Mutating an antibody Fv against a head-to-tail stopper

The target was the head-to-tail stopper from unclassified Caudoviricetes: MSRGEPVIVHRGPRYDRFGNTIDGGGDVTVRGVVAPGAASRWAESVRDGRSIAYTVFITGQPRDIDTGDAVAIGADDLVTIRDARELSIVVNDWRSPWTARRGLELVALGGVG

The starting Fv, numbered sequentially along each chain, was: VH: EVQLVESGGGLVQPGGSLRLSCAASGFTVSDYYMSWVRQAPGKGLEWVSVITDDGDIKYADSVKGRFTISRHNSKNTLYLQMNSLRAEDTAVYYCARDTETSQVWGQGTTVTVSS VL: DIVMTQSPSFLSASVGDRVTITCRASQGVFPMVAWYQQKPGKAPKLLIYATSDLASGVPSRFSGSGSGTEFTLTISSLQPEDFATYYCQQDTPYSPLTFGQGTKLEIK

Structure prediction before any mutation:
Amino acid sequence: MSRGEPVIVHRGPRYDRFGNTIDGGGDVTVRGVVAPGAASRWAESVRDGRSIAYTVFITGQPRDIDTGDAVAIGADDLVTIRDARELSIVVNDWRSPWTARRGLELVALGGVG
Amino acid sequence: EVQLVESGGGLVQPGGSLRLSCAASGFTVSDYYMSWVRQAPGKGLEWVSVITDDGDIKYADSVKGRFTISRHNSKNTLYLQMNSLRAEDTAVYYCARDTETSQVWGQGTTVTVSS
Amino acid sequence: DIVMTQSPSFLSASVGDRVTITCRASQGVFPMVAWYQQKPGKAPKLLIYATSDLASGVPSRFSGSGSGTEFTLTISSLQPEDFATYYCQQDTPYSPLTFGQGTKLEIK
């Protein structure tokens, strides 16, 4: 596996600060590099007693693999990886302090620990 | 056309100073990550310093306290002020513009620190 | 600091060969490994970023893979212009950016 694998994101609707819908949500598939468990100190710090099933790295702007459209991914979304059950996520939107690399780290959380 | 041209290299005694310049054309320096990368003769690469589009700065530990990266927006030029130079600072110094998917490099300027 | 160790340091190969260069990190790194090509007297050229993504204008015979501590650059069918020195580079948040020591690819 060299270019990542499909990750289904179950996106909830998005709203502005006045309660207007910006984005109606819906399922999209993005490409991510999937690692089992925690892949960073940050992932360990945010799990809040829950097991970490996967950590997903998405480089650059996440995009729908079918359409190429930019995809917003947020803390209220769920993910399905490798046909497993839907998992909640914690999202890290990061930029390298050294290079222009950027992306998302998604920590997909399992059961209560 | 996007271009970077380094200048200011030369021969200097240990303990001396040099200021390197990297003149940019075809883009605005302050919109990008701009870096200095060096390569000692016959050796590999070392990322020396970066200034981000937001103005955040990082240095390699080997140069902290001796080197200062800066930019001059109206001149569209990146600088590296090198003080307290040592023999191990001898290298070709490249400037580079970094984006998520591509980079532009200059041709390099040679710094030699020798008694 | 994270040490990136490349193997082999020298590789002799013929046009048309499949070539693999490995970079091993001293500890687990983000899958944000880059690969560079450098010819004598020239600046480095970015080939691969984010472990497996081709930089703009890079031929599809170049590919990258890996995770954790082990990363590879593969050239599927070596061309005459591919004889160069290759460097890996890791970029893990909260650690200094480091390069491998290089792999010189020579014509057999």

All structures and binding effects here were computed, and none was measured.

Heavy Y33Q, K58V and D98S together were expected to lower affinity for the target. In the starting design, heavy Y33 in CDR-H1 lay against target R95, W98, T99 and A100, and heavy K58 in CDR-H2 touched target W98. Heavy D98 in CDR-H3 hydrogen-bonded to the target A100 backbone and paired with target R101. The variant could not be placed reliably, so lost support for this loop was only an inference. The starting design remained the current lead.

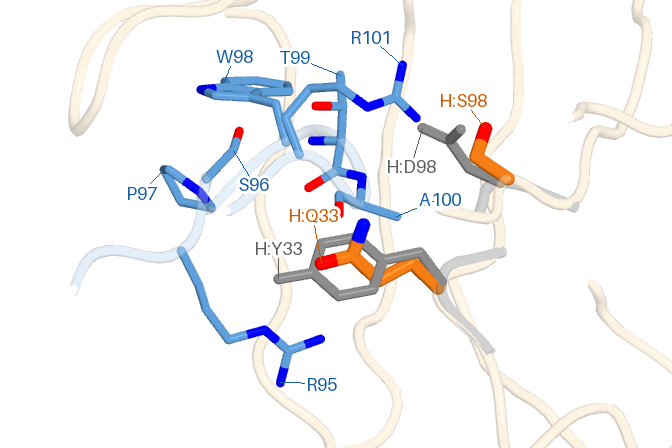
Heavy Y33Q and D98S are laid onto the earlier pose beside target R95 to R101, with old side chains gray, new ones orange and target residues blue. Dashes in these pictures mark polar contacts in a single prediction; the text follows the consensus of the predictions, so the two can differ.

The heavy Y59F variant was predicted to bind about as tightly as the current lead. Neither ring made a lasting target contact from this CDR-H2 position, so the hydroxyl probably had little to contribute. The mutation was not kept.

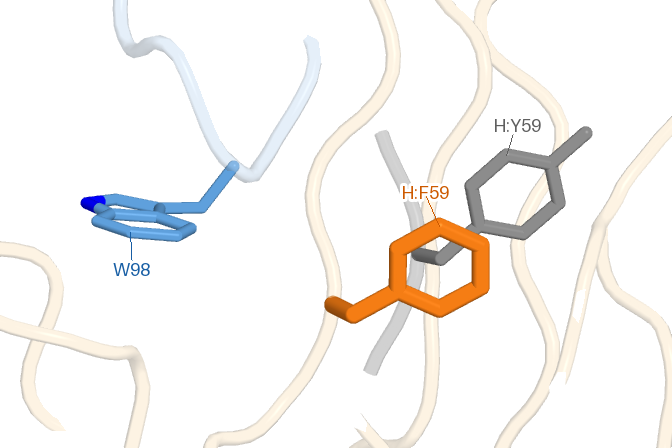
Heavy Y59F is shown with target W98.

For light L97I, the prediction was a neutral change. The CDR-L3 leucine touched target W98 and T99, whereas isoleucine reached only W98. Elsewhere, light D53 gained a salt bridge to target R3, and heavy D98 lost its packing against target A100. Either aliphatic side chain seemed adequate beside the indole, and leucine stayed.

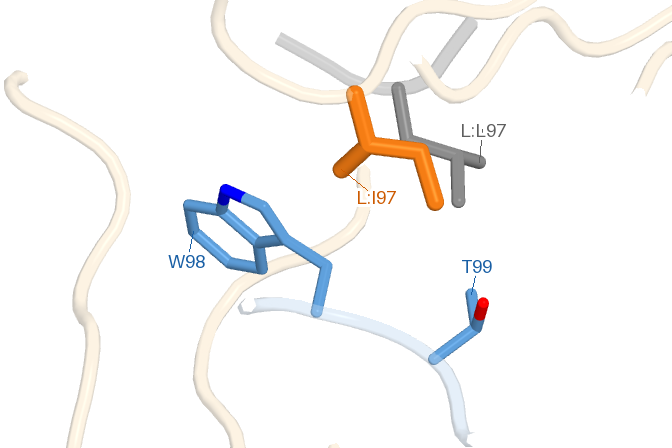
Light L97I is shown with target W98 and T99.

Given heavy V50N with light D91K and P93N, the variant was expected to fall far short of the current lead. Heavy V50 in CDR-H2 had rested against target W98. In CDR-L3, light P93 had touched target W94, and light D91 had hydrogen-bonded to target S96 and T99. No reliable pose emerged, but making two nonpolar contacts polar while replacing a hydrogen-bond acceptor with a cation plausibly did the damage. All three were discarded.

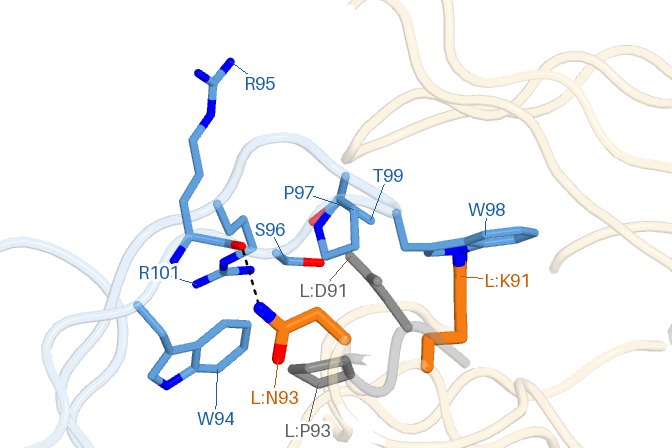
Light D91K and P93N are shown with target W94 to T99 and R101.

The modelled effect of heavy T52D and K58G with light Y49I was neutral. Heavy T52 in CDR-H2 had only grazed target P97, and aspartate made no stable contact. Glycine at heavy 58 gave up most of the contact with target W98, while isoleucine at light framework position 49 still met target R101. None of the original side chains appeared essential, and the current lead was unchanged.

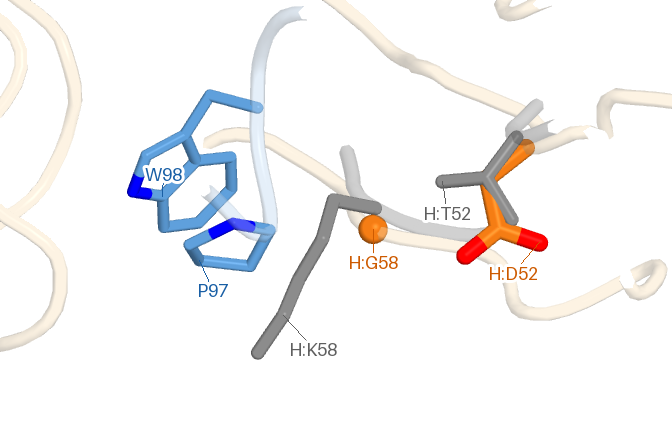
Heavy K58G and T52D are shown with target P97 and W98.

Heavy Y59F with light F30L was expected to leave affinity intact. Heavy 59 again made no lasting contact, and leucine at light 30 in CDR-L1 sat against target F57 and W94 as phenylalanine had. This aromatic patch apparently did not require an aromatic partner. The pair was not adopted.

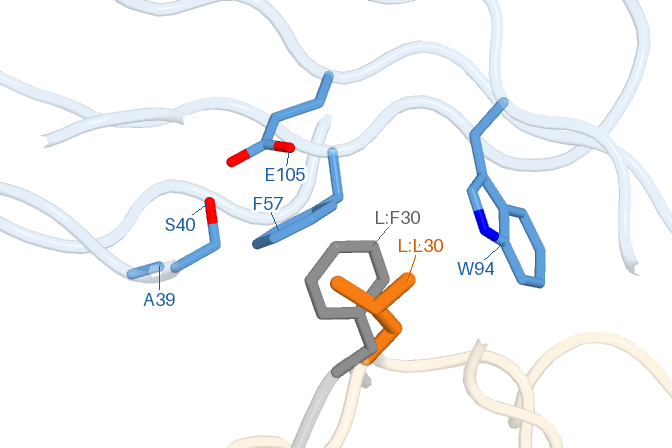
Light F30L is shown with target A39, S40, F57, W94 and E105.

The variant carrying heavy Y33T with light M32N and D91R was predicted to bind less tightly than the current lead. Threonine replaced the tyrosine's broad packing with a hydrogen bond to the target T99 backbone. Asparagine in CDR-L1 lost the methionine's contacts with target T59, W94 and R101, and arginine merely brushed target T99, without the aspartate's hydrogen bonds. The pose shifted, and target R95 exchanged heavy D53 for heavy D56 as its salt-bridge partner. The new contacts apparently did not compensate, and the variant was dropped.

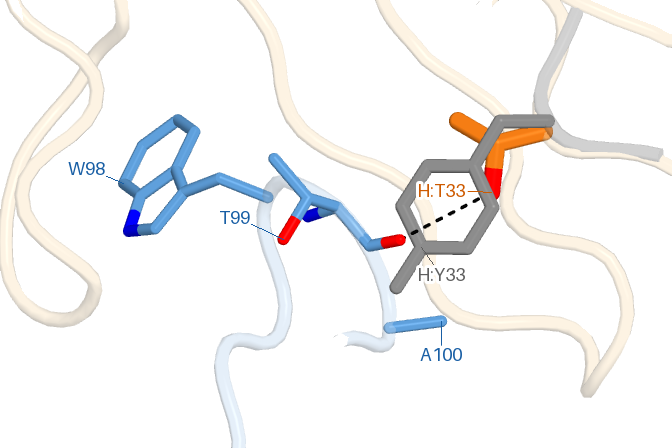
Heavy Y33T is shown with target W98, T99 and A100, with the old binder laid onto the new pose.

For light F30L with S52F, the prediction was an improvement. Leucine preserved the contacts with target F57 and W94. In CDR-L2, serine had touched only target R3, whereas phenylalanine lay against both R3 and V33 and hydrogen-bonded to R3 through its own backbone. Neighbouring light D53 also formed a salt bridge with that arginine. Since F30L had been neutral alongside heavy Y59F, the larger nonpolar surface at light 52 was the likelier cause, though it was never tested alone. This variant became the current lead.

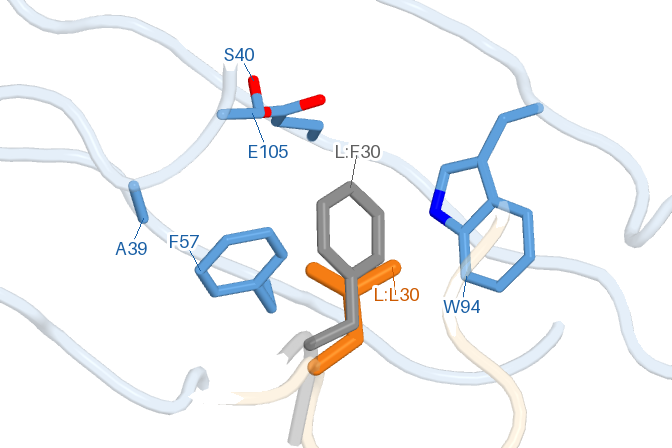
Light F30L is shown among target A39, S40, F57, W94 and E105.

With light D53V and D91S, the variant was expected to fall short of the current lead. Valine removed the salt bridge to target R3, and the shorter serine only skimmed target S96, T99 and R101, losing the aspartate's hydrogen bonds. Heavy D53 also lost its pairing with target R95. Either light-chain carboxylate could have mattered, and both were retained.

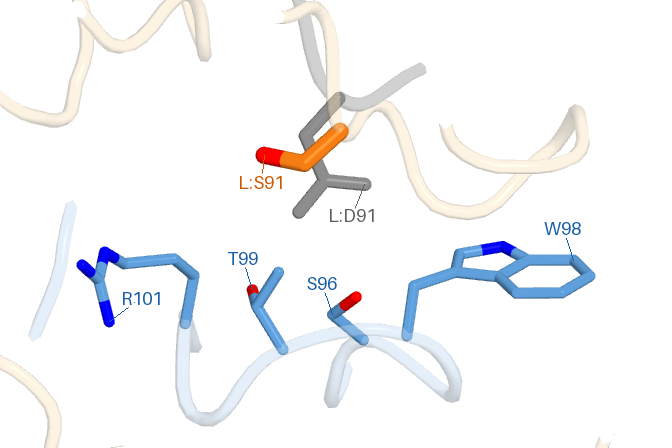
Light D91S is shown with target S96, W98, T99 and R101.

The computed effect of light Y49S on binding was neutral. Serine still touched target R101, although heavy D98 and T99 lost hydrogen bonds to target A100 and R101, respectively. The contacts did not explain why those losses cost so little. Tyrosine stayed.

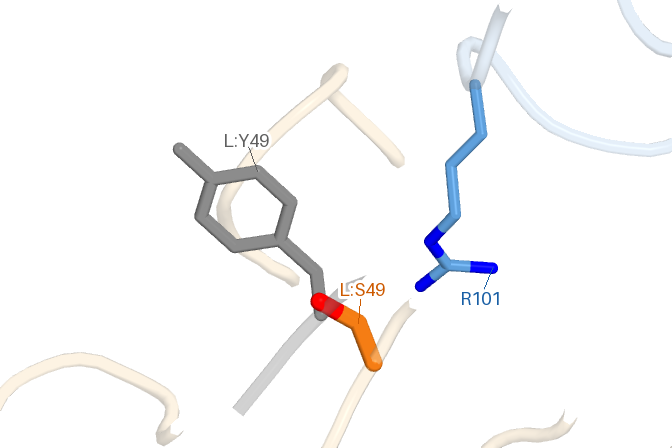
Light Y49S is shown with target R101.

Light Y49M was expected to preserve affinity. Methionine took over the contact with target R101, again suggesting that the ring was dispensable. Backbone hydrogen bonds from heavy E100 to target R101 and from light F52 to target R3 disappeared, as did the contact between light L97 and target T99. The mutation was not carried forward.

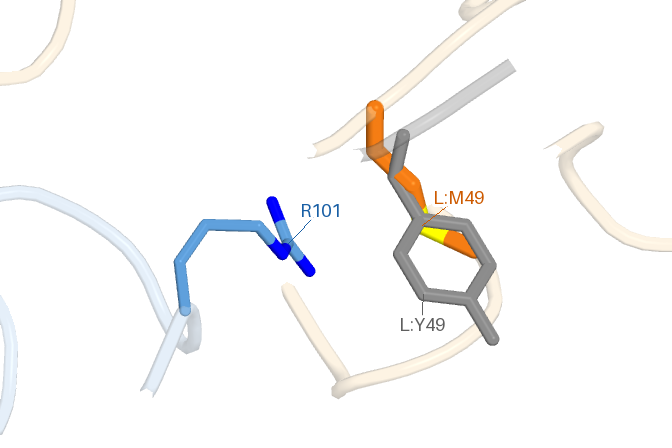
Light Y49M is shown with target R101.

The variant combining heavy D98S with light P31G and D91Q was predicted to bind less tightly than the current lead. Serine lost the salt bridge to target R101 and scarcely reached A100. Glycine in CDR-L1 gave up the proline's nonpolar contacts with target V33 and F57, and light F52 also came away from V33. Glutamine still touched target T99 but lacked the aspartate's hydrogen bonds. A few contacts formed elsewhere, but both polar and nonpolar anchoring seemed to suffer, with no single mutation identifiable as the cause. The current lead stood.

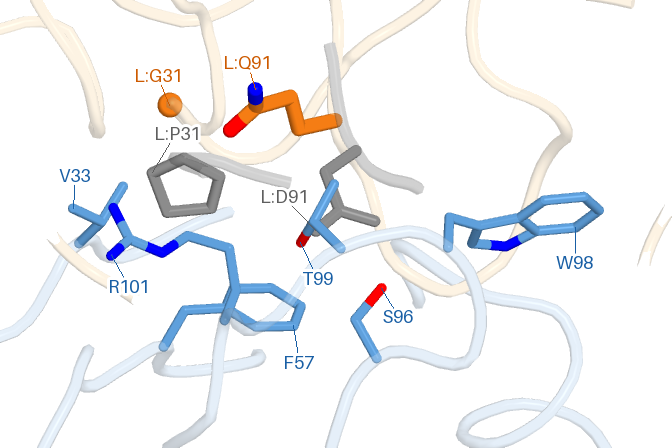
Light D91Q and P31G are shown with target V33, F57, S96, W98, T99 and R101.

For light P93E, the prediction was an improvement. Proline had simply rested against target W94, whereas glutamate hydrogen-bonded to it and touched target P97. Nearby, the light T92 backbone gained a hydrogen bond to target W98, and light P96 packed against the same residue. A new acceptor, perhaps helped by a less constrained CDR-L3 backbone, could account for the gain. The mutation joined the current lead.

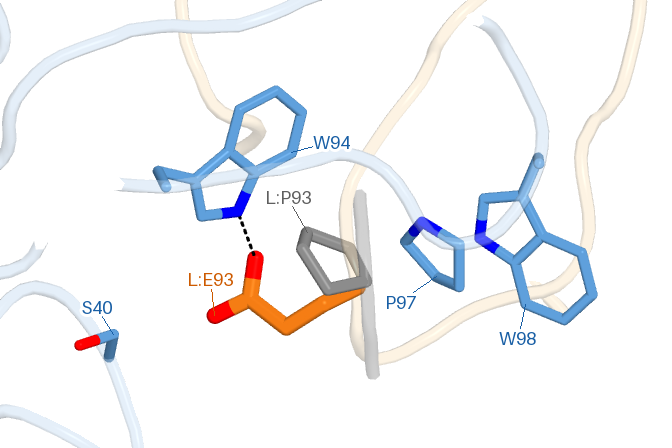
Light P93E is shown with target S40, W94, P97 and W98.

Given light Y49L, the variant was expected to equal the current lead. Leucine lay against target R101 as tyrosine had, and no other contacts changed, consistent with a position indifferent to side-chain shape. Tyrosine was again retained.

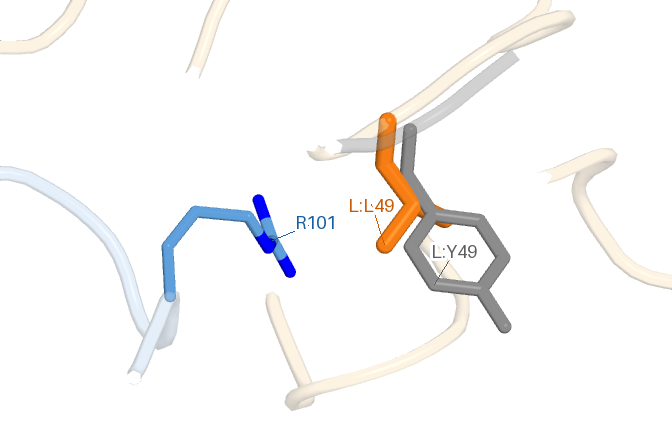
Light Y49L is shown with target R101.

The predicted effect of heavy V50L and D98N with light M32V was an improvement over the current lead. The larger leucine stayed against target W98. Asparagine gave up the aspartate's contacts, including the salt bridge to target R101, and hydrogen-bonded to the target W98 backbone. Valine kept target F57 and W94 but released T59 and R101. The pose shifted, bringing light L30 against target E105 and into a main-chain hydrogen bond with target A39, while heavy Y33 lost its bond to the target S96 backbone. The gain may have come from this reseating as a whole, and all three mutations were kept.

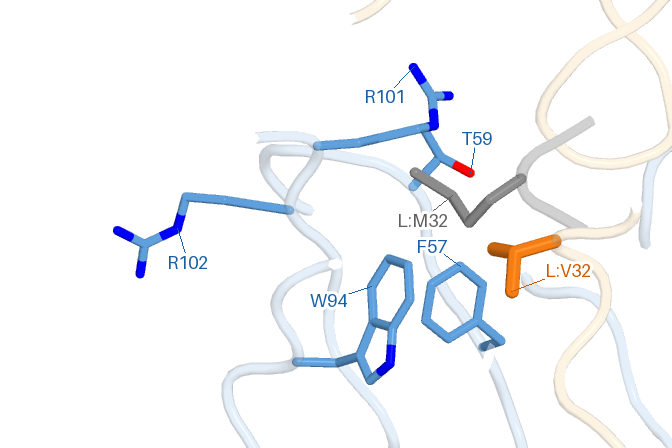
Light M32V is shown with target F57, T59, W94, R101 and R102.

That variant was the best overall, with a confidently modelled interface and far better predicted binding than the start. It carried heavy V50L and D98N and light F30L, M32V, S52F and P93E: VH: EVQLVESGGGLVQPGGSLRLSCAASGFTVSDYYMSWVRQAPGKGLEWVSLITDDGDIKYADSVKGRFTISRHNSKNTLYLQMNSLRAEDTAVYYCARNTETSQVWGQGTTVTVSS VL: DIVMTQSPSFLSASVGDRVTITCRASQGVLPVVAWYQQKPGKAPKLLIYATFDLASGVPSRFSGSGSGTEFTLTISSLQPEDFATYYCQQDTEYSPLTFGQGTKLEIK

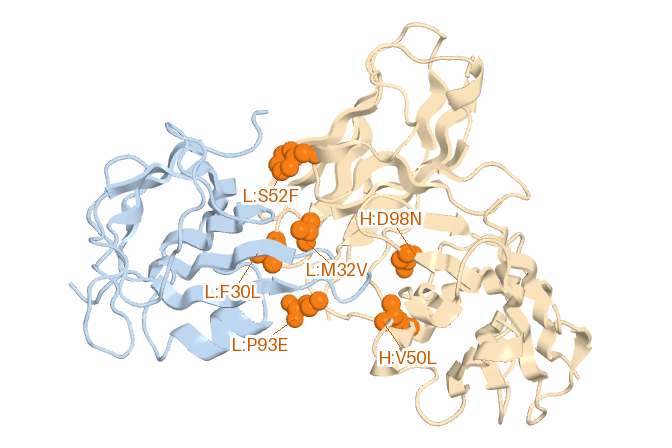
The final complex is shown with the target pale blue, the binder pale orange and the side chains that differ from the start as orange spheres.

The predictions favored a binder that surrounded target W98 with aromatic and aliphatic side chains, here heavy Y33, W47 and L50, and covered target V33, F57 and W94 with nonpolar light L30, P31, V32 and F52. They also favored well-placed carboxylates: light D91 bonded to target S96, light D53 paired with target R3, and light E93, which in the final pose had left target W94 for a salt bridge with target R41. Heavy 98 appeared to need hydrogen bonding more than charge, since asparagine served in the final design while serine appeared only in setbacks. Light 49 and heavy 59 tolerated the mutations tried without benefit.

The predictions argued against replacing light D91, shrinking heavy Y33, stripping the side chain from light 31, making light 53 nonpolar, or putting asparagine at heavy 50 or light 32, although each of these cautions came from variants with more than one mutation.